Nanobody binding to a Lactobacillaceae two-component response regulator

Target, the response regulator: MARLDKAGQQNDWQITALTTATSIVVALNQADYDGLLWDVAASNLDTTLATVMLIRETFAHPIIAITTAPSEREQRKLYRAKADAVIDRTIAMSVFSALFDQRTWAYQNAPAPVTTPAPATPPATTYQLGAITVDPTNYTVTKNGQALNLTKKEFQLLVYLLEHQNQVLSREQLLNGVWGYDLLGTSRIVDIHISHLRDKLEDDPKQPQWLKTVRGFGYQLEN

Binder, the starting nanobody (VHH): QVQLVESGGGLVQPGGSLRLSCAASGRGFSNYDMNWVRQPPGKGLEWVSGISLSGLVPTYADSVEGRFTIIRDNDKKMVYLQMTSLKTEDTAVYYCARTDLPLLKGDYEGQGTQVTVSS

Predicted complex (target, then binder):
């Protein structure tokens, strides 16, 4: 975290140096950033992976891991956490600049998500939330006929809540059901994704009609 | 009560593929998230993958993501685990389990199915 400032010093970039996973998540929610440079050697790998996985779902810009002599295992895990590149600390700055430009271009020109055909017959169910239509088969959400652009995890969280509609689910239940049992991070990823869903789905996100907080217990999709 | 029967294990070489099956009997199968858990030789239980009630929300352990695919068929009361690019580290007994039980306590309904990855 404190290592973000080291990679950018020669390029006149505006750099915000951050030292904790929490401060990075807060900063990315409070301001627009063009990219994230992560010094892997300055923290443990498990914390790095958990944090990168957390922010990847909401951060649509390059995430570049910086290491010295990265092992095959480190590289594989970082790419699986959706880092865009793993680079050696000694990279020539002209090469790094070109890499960053290429990754920025890729995000600006990303193709529509490719869906893999399901081997079983798709579910026939669509869900309705007032003027909102959710089609899990085609991975679409519309409000008054207008497409809403959800991230994969936002969509998965919404579908999971719809599968359990009118039931209170704890943050731990939501974390395990949407992100799995091996994620060592905090259940704060759930809160962030609920907030993003409210911003996109609710008429007034501060007084949600569908995505209710049940204080002390968790969240409920009330339909 | 739901019974779960795992099958499809075997001996494969590294880089090989297998498809595990979990057959459920009894009512209420579609009321539970389903999971695969494995036990490597001489080691503790390890969660592998999970799938939501209708099969729309899969999850994967970091060690298997991109190589394994979990699928569920509620009409046939089946859960599948398609395994590809198998490694020696994947050698284990694989169990199918419902989420309403503690996944890592070892009280599984079935006997499991052995997967052995060896050259």
């Amino acid at each position: 975290m404190a290592r973000l400032d080291k990679a950018g010093q020669q390029n006149d970039w505006q750099i915000t140096a951050l030292t904790t996973a929490t401060s990075i998540v807060v900063a990315l929610n409070q301001a627009d950033y063009d990219g994230l440079l992560w010094d892997v050697a300055a923290s443990n790998l498990d914390t790095t992976l958990a944090t990168v996985m957390l922010i990847r779902e909401t951060f649509a810009h390059p995430i570049i891991a910086i290491t010295t002599a990265p092992s095959e295992r480190e590289q594989r895990k970082l790419y699986r956490a959706k880092a865009d590149a793993v680079i050696d600390r000694t990279i020539a700055m002209s090469v790094f600049s070109a890499l960053f430009d290429q990754r920025t271009w890729a995000y600006q020109n990303a193709p529509a998500p490719v869906t893999t055909p399901a081997p079983a017959t798709p579910p026939a169910t669509t869900y309705q939330l007032g003027a909102i239509t959710v089609d899990p088969t085609n991975y679409t959400v519309t409000k008054n006929g207008q497409a809403l652009n959800l991230t994969k995890k936002e969509f998965q969280l919404l579908v999971y809540l719809l599968e359990h509609q009118n039931q209170v689910l704890s943050r731990e239940q939501l974390l395990n059901g949407v992100w799995g049992y091996d994620l060592l991070g905090t259940s704060r990823i759930v809160d962030i994704h609920i907030s993003h869903l409210r911003d996109k789905l609710e008429d007034d996100p501060k007084q949600p009609q569908w995505l209710k907080t049940v204080r002390g217990f968790g969240y409920q999709l009330e339909n | 009560q739901v019974q779960l029967v795992e099958s499809g294990g075997g001996l494969v070489q590294p880089g090989g593929s297998l498809r595990l099956s979990c057959a459920a009997s009894g009512r209420g199968f579609s009321n539970y998230d389903m999971n695969w858990v494995r036990q490597p030789p001489g080691k503790g239980l390890e969660w592998v993958s999970g799938i939501s009630l209708s099969g729309l929300v899969p999850t994967y352990a970091d060690s298997v993501e991109g190589r394994f695919t979990i699928i569920r068929d509620n009409d046939k009361k089946m859960v599948y685990l398609q395994m590809t690019s198998l490694k020696t580290e994947d050698t284990a007994v694989y169990y199918c389990a419902r989420t309403d039980l503690p996944l890592l306590k070892g009280d599984y309904e079935g006997q499991g199915t052995q997967v052995t990855v060896s050259s």

The site was a largely helical surface bordered by loops. Binder D33 and the second complementarity-determining region (CDR2) gathered around target Y160 and E163, while binder W47, T59, D62 and L103 met the target stretch from V178 to D182. Numbering is sequential along each chain, not by antibody convention.

All structures and binding effects were computed rather than measured. Each candidate carried one or more replacements in the parent sequence, meaning the best binder so far.

1. S52→A removed a CDR2 hydroxyl, from a serine that lay against target Y160 and hydrogen-bonded to target E163. The prediction was that binding went sharply down. No reliable pose emerged. Since alanine differs from serine only by that hydroxyl, the lost hydrogen bond was the likely cause.

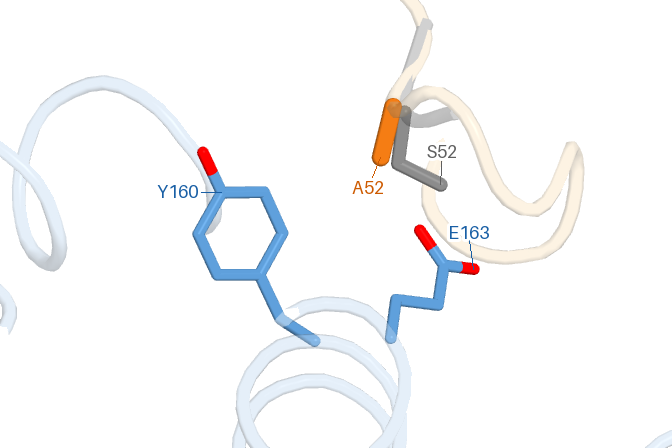
S52→A is overlaid on the parent's pose, with the old side chain gray, the new one orange and target Y160 and E163 blue. Throughout, dashed lines are the polar contacts of just the one model drawn; the text goes by what most predictions agree on, which may be fewer bonds.

2. S52→R put a long, positive side chain in place of the same serine beside target Y160 and E163. With it applied, contact with the target was expected to weaken greatly. The binder could not be placed with confidence. Arginine can pair with glutamate, but probably needed more room than this position offered.

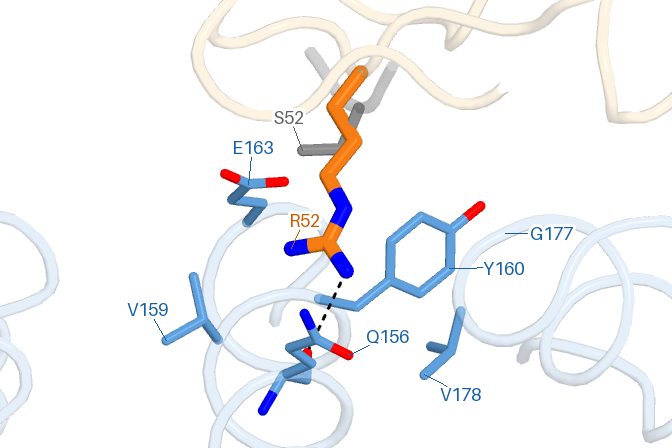
S52→R is shown with target residues including V159, Y160 and E163.

3. V57→N introduced an amide where a CDR2 valine had nestled against target Q156, V159 and Y160. Computationally, this candidate bound far less favorably than the parent sequence. Its pose was uncertain, but a polar group would plausibly suit the nonpolar surfaces of target valine and tyrosine poorly.

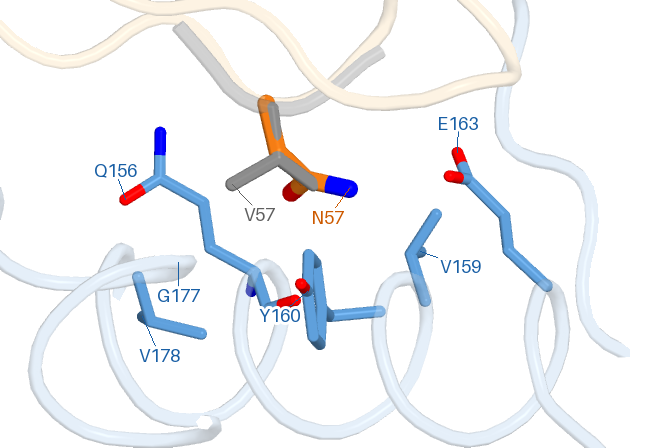
V57→N is overlaid on the parent's pose near target Q156, V159 and Y160.

4. S52→V exchanged the serine contacting target Y160 and E163 for a branched, nonpolar residue. If it was introduced, the model predicted, binding would weaken severely. No dependable pose resulted. Together with alanine and arginine, valine suggested that this position needed both small size and a hydrogen-bonding group.

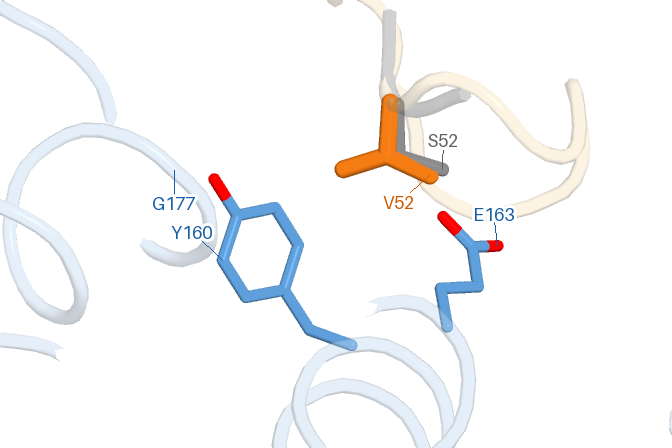
S52→V is overlaid on the parent's pose near target Y160, E163 and G177.

5. S54→V replaced another CDR2 serine, which also hydrogen-bonded to target E163. The computed call was a steep drop in binding. The pose was unresolved. Valine's side chain cannot donate a hydrogen bond, so it may have crowded the target carboxylate while depriving it of a partner.

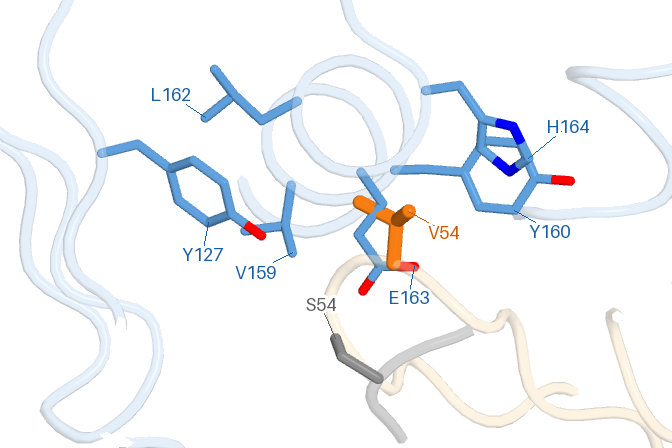
S54→V is overlaid on the parent's pose near target Y160, E163 and H164.

6. V57→A shortened the side chain resting against target Q156, V159 and Y160. With this replacement, the modelled interaction weakened greatly. No trustworthy pose was found. Alanine is also nonpolar, so valine's bulk apparently mattered as well as its chemistry.

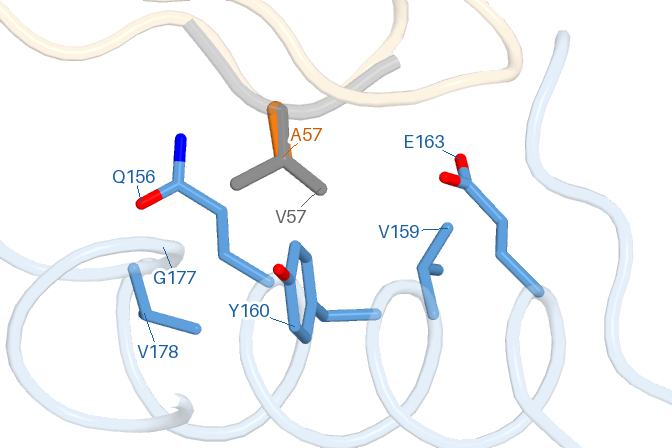
V57→A is overlaid on the parent's pose beside target Q156, V159 and Y160.

7. V57→D placed a negative charge where valine had met target Q156, V159 and Y160. In the calculation, this candidate bound much less favorably than the parent sequence. Its placement was unreliable. Burying a carboxylate is costly, and all three replacements here were consistent with a need to fill a hydrophobic space.

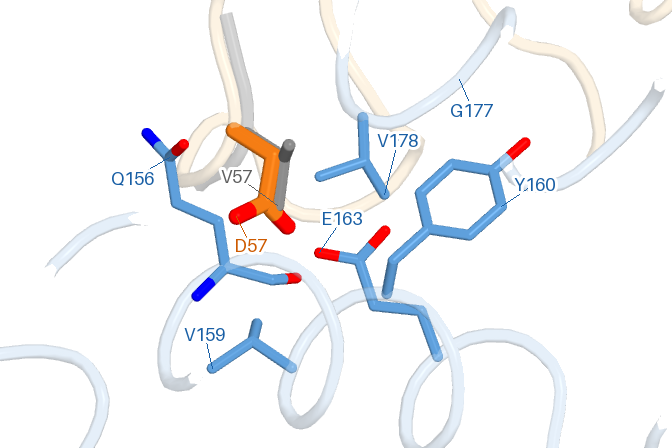
V57→D is overlaid on the parent's pose near target Q156, V159, Y160 and E163.

8. D33→I replaced a CDR1 aspartate that both touched and hydrogen-bonded to target Y160. Introducing it was predicted to weaken binding drastically. No pose was firm enough to interpret. Isoleucine's side chain cannot accept a hydrogen bond from the tyrosine hydroxyl, which probably explained the loss.

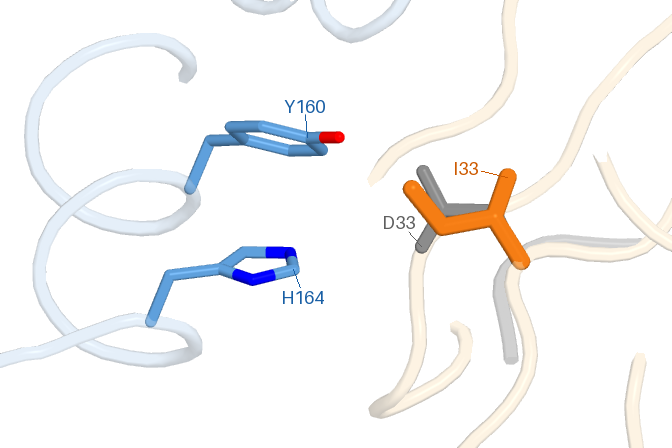
D33→I is overlaid on the parent's pose beside target Y160 and H164.

9. D107→E lengthened an acidic CDR3 side chain that had no persistent target contact. The prediction was essentially flat binding, so the starting nanobody remained the parent sequence. The glutamate likewise found no lasting partner. The pose shifted and binder E65 formed a salt bridge with target K152, without evident net benefit.

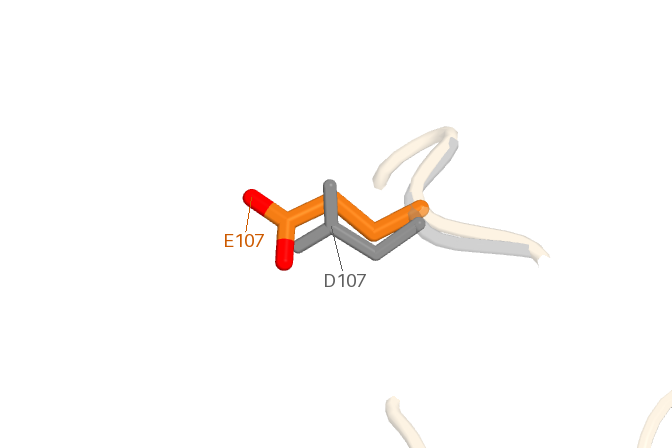
D107→E is shown with the parent overlaid on the new pose and no target residue close enough to draw.

10. L56→F put an aromatic ring in CDR2, where leucine had leaned on target P136 and V159. With it applied, binding was expected to strengthen, and this candidate became the parent sequence. Phenylalanine met the same residues in a shifted pose. Its broad face may have covered them better, as aromatic rings often sit well against proline.

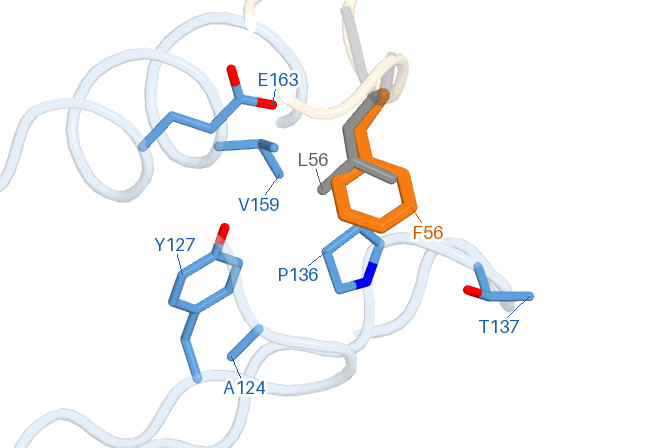
L56→F is shown on the new pose near target P136, T137 and V159.

11. K105→Y replaced a CDR3 lysine that made no stable contact with the target. Computationally, the candidate bound less favorably than the parent sequence and was set aside. The pose moved, but tyrosine also lacked a steady partner, so the contacts did not explain the decline.

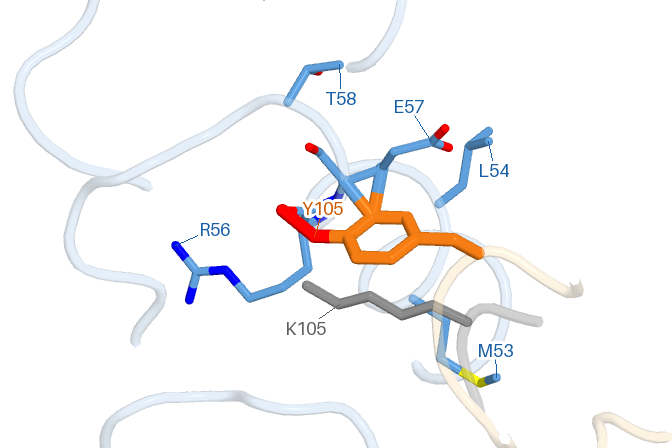
K105→Y is shown on the new pose with target M53, L54, R56, E57 and T58.

12. L101→F enlarged a nonpolar CDR3 residue that had no consistent target contact. If it was introduced, predicted binding stayed about the same, so leucine was retained. Despite a shift in pose, the ring did not engage the target, and presumably added little.

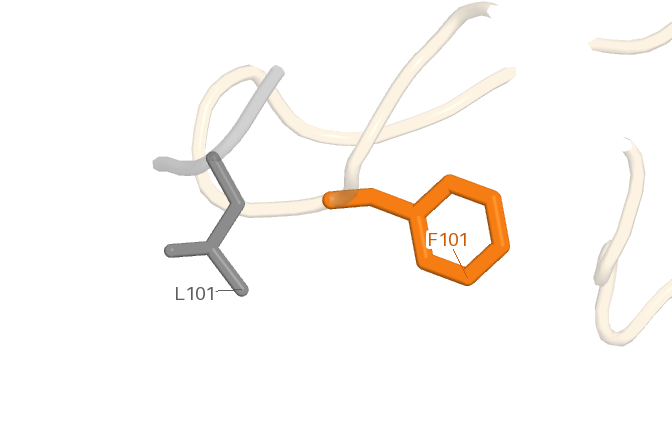
L101→F is shown on the new pose, with no target residue near enough to draw.

13. D107→Y exchanged the CDR3 aspartate, still without a regular target partner, for a neutral aromatic residue. The computed call was that binding went up, and Y107 joined F56 in the parent sequence. The pose shifted, but tyrosine made no lasting contact that would explain the gain. Since glutamate had changed little, removing the charge or reshaping the loop might have helped.

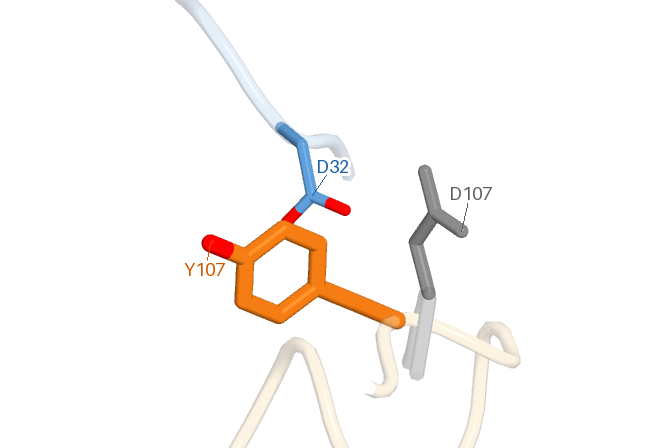
D107→Y is shown on the new pose with target D32.

14. G106→L added a side chain at a CDR3 glycine that had no sustained target contact. With it applied, binding was expected to persist nearly unchanged, and the parent sequence was kept. In the altered pose, binder L106 lay against target Y181, while binder L103 lost that contact. Binder L101 gained contact and a backbone hydrogen bond with target Q173, and binder L104 reached target E172. Gains and losses may have cancelled.

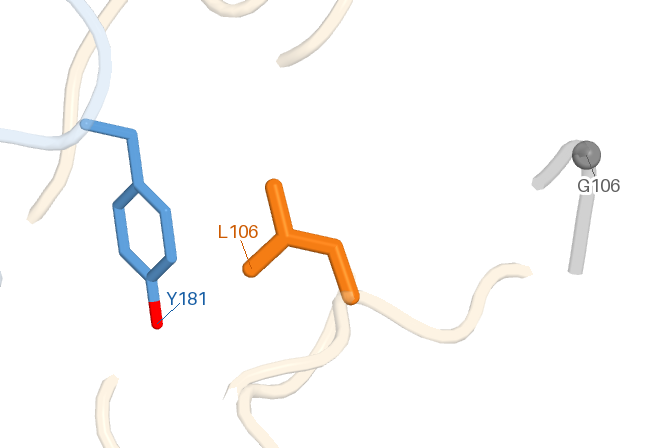
G106→L is shown on the new pose beside target Y181.

15. L103→T and G106→L came together in CDR3, where the leucine had touched target Y181 and the glycine had no steady partner. Computationally, this candidate bound more favorably than the parent sequence, and both replacements were carried forward. As the pose moved, binder L106 took over at target Y181 and binder T103 made no persistent contact. Binder L101 met target Q173 with a backbone hydrogen bond, binder S54 regained a lapsed hydrogen bond to target E163, and binder F56 left target V159. Because G106→L alone had been neutral, L103→T appeared to help in its presence, perhaps by ending competition between leucines for the same ring.

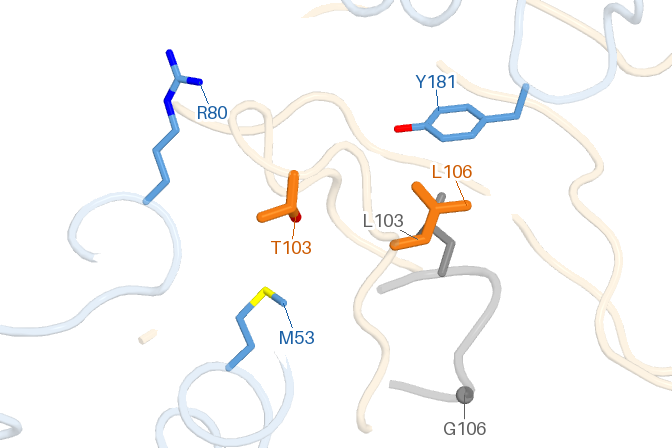
L103→T and G106→L are shown on the new pose with target M53, R80 and Y181.

16. T59→V swapped a hydroxyl for a methyl group at the edge of CDR2, where threonine lay along target V178, W179 and G180. Introducing it left predicted binding about the same, and threonine stayed. In a shifted pose, valine kept target W179 and G180 but lost V178. Binder F56 reached target T125 and V159, while binder S54 lost its hydrogen bond to target E163. The similar shapes of valine and threonine probably made the exchange tolerable.

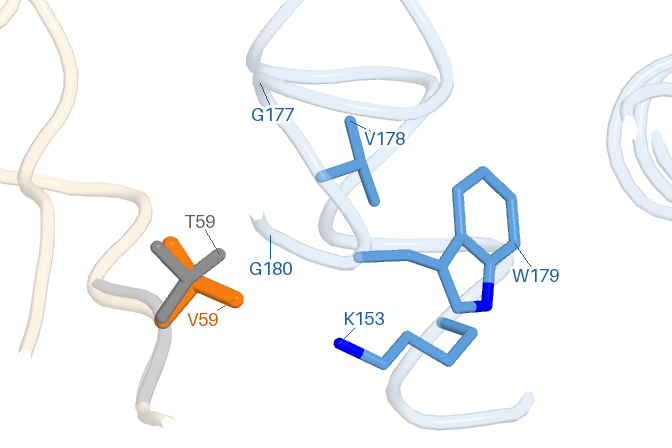
T59→V is shown on the new pose near target V178, W179 and G180.

17. P58→Y and T59→Y installed adjacent aromatic residues, where proline had only grazed target Q156 and threonine had contacted target V178, W179 and G180. The prediction was that binding went far down, and neither was kept. Binder Y58 hydrogen-bonded to target Y139 and made a backbone hydrogen bond with target Q156. Binder Y59 kept threonine's partners and hydrogen-bonded to the backbone of target G177. The pose shifted, with binder F56 reaching target T137 and binder S54 no longer resting against target E163. Added bulk or lost proline rigidity may have disturbed CDR2, but neither replacement could be blamed alone.

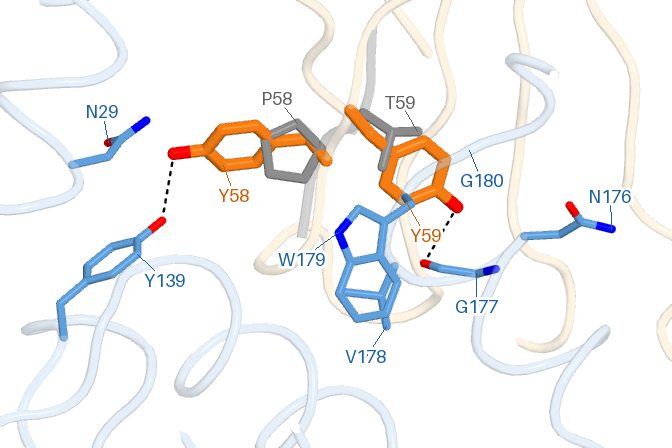
P58→Y and T59→Y are shown on the new pose near target Y139, G177, V178, W179 and G180.

The best design was candidate 15, carrying L56→F, L103→T, G106→L and D107→Y. Its interface was modelled with confidence, and its predicted binding was far better than that of the start.

Final sequence: QVQLVESGGGLVQPGGSLRLSCAASGRGFSNYDMNWVRQPPGKGLEWVSGISLSGFVPTYADSVEGRFTIIRDNDKKMVYLQMTSLKTEDTAVYYCARTDLPTLKLYYEGQGTQVTVSS

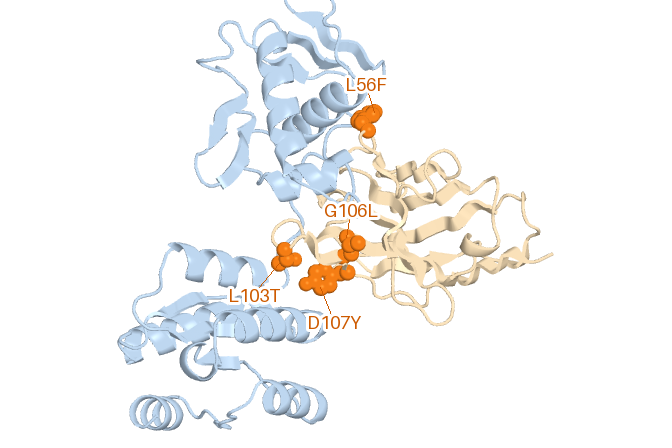
The whole final complex is shown with the target pale blue, the binder pale orange and side chains that differ from the start as orange spheres.

Overall, the predictions favored a binder that met target Y160 and E163 with compact hydrogen-bonding side chains, namely D33, S52 and S54, and filled the neighboring hydrophobic space with V57. They preferred phenylalanine at binder position 56, against target P136, and accepted a small branched residue, threonine or valine, at 59. In the best design, binder W47 lay along target G180 to D182, while binder L101 and L104 met the helix around target Q173. In CDR3, the favored arrangement put binder L106 against target Y181, accompanied by T103, with K105 and Y107 preferred for reasons the contacts did not reveal. The predictions argued against nonpolar replacements at binder positions 33, 52 and 54, arginine at 52, a smaller or polar residue at 57, and paired tyrosines at 58 and 59.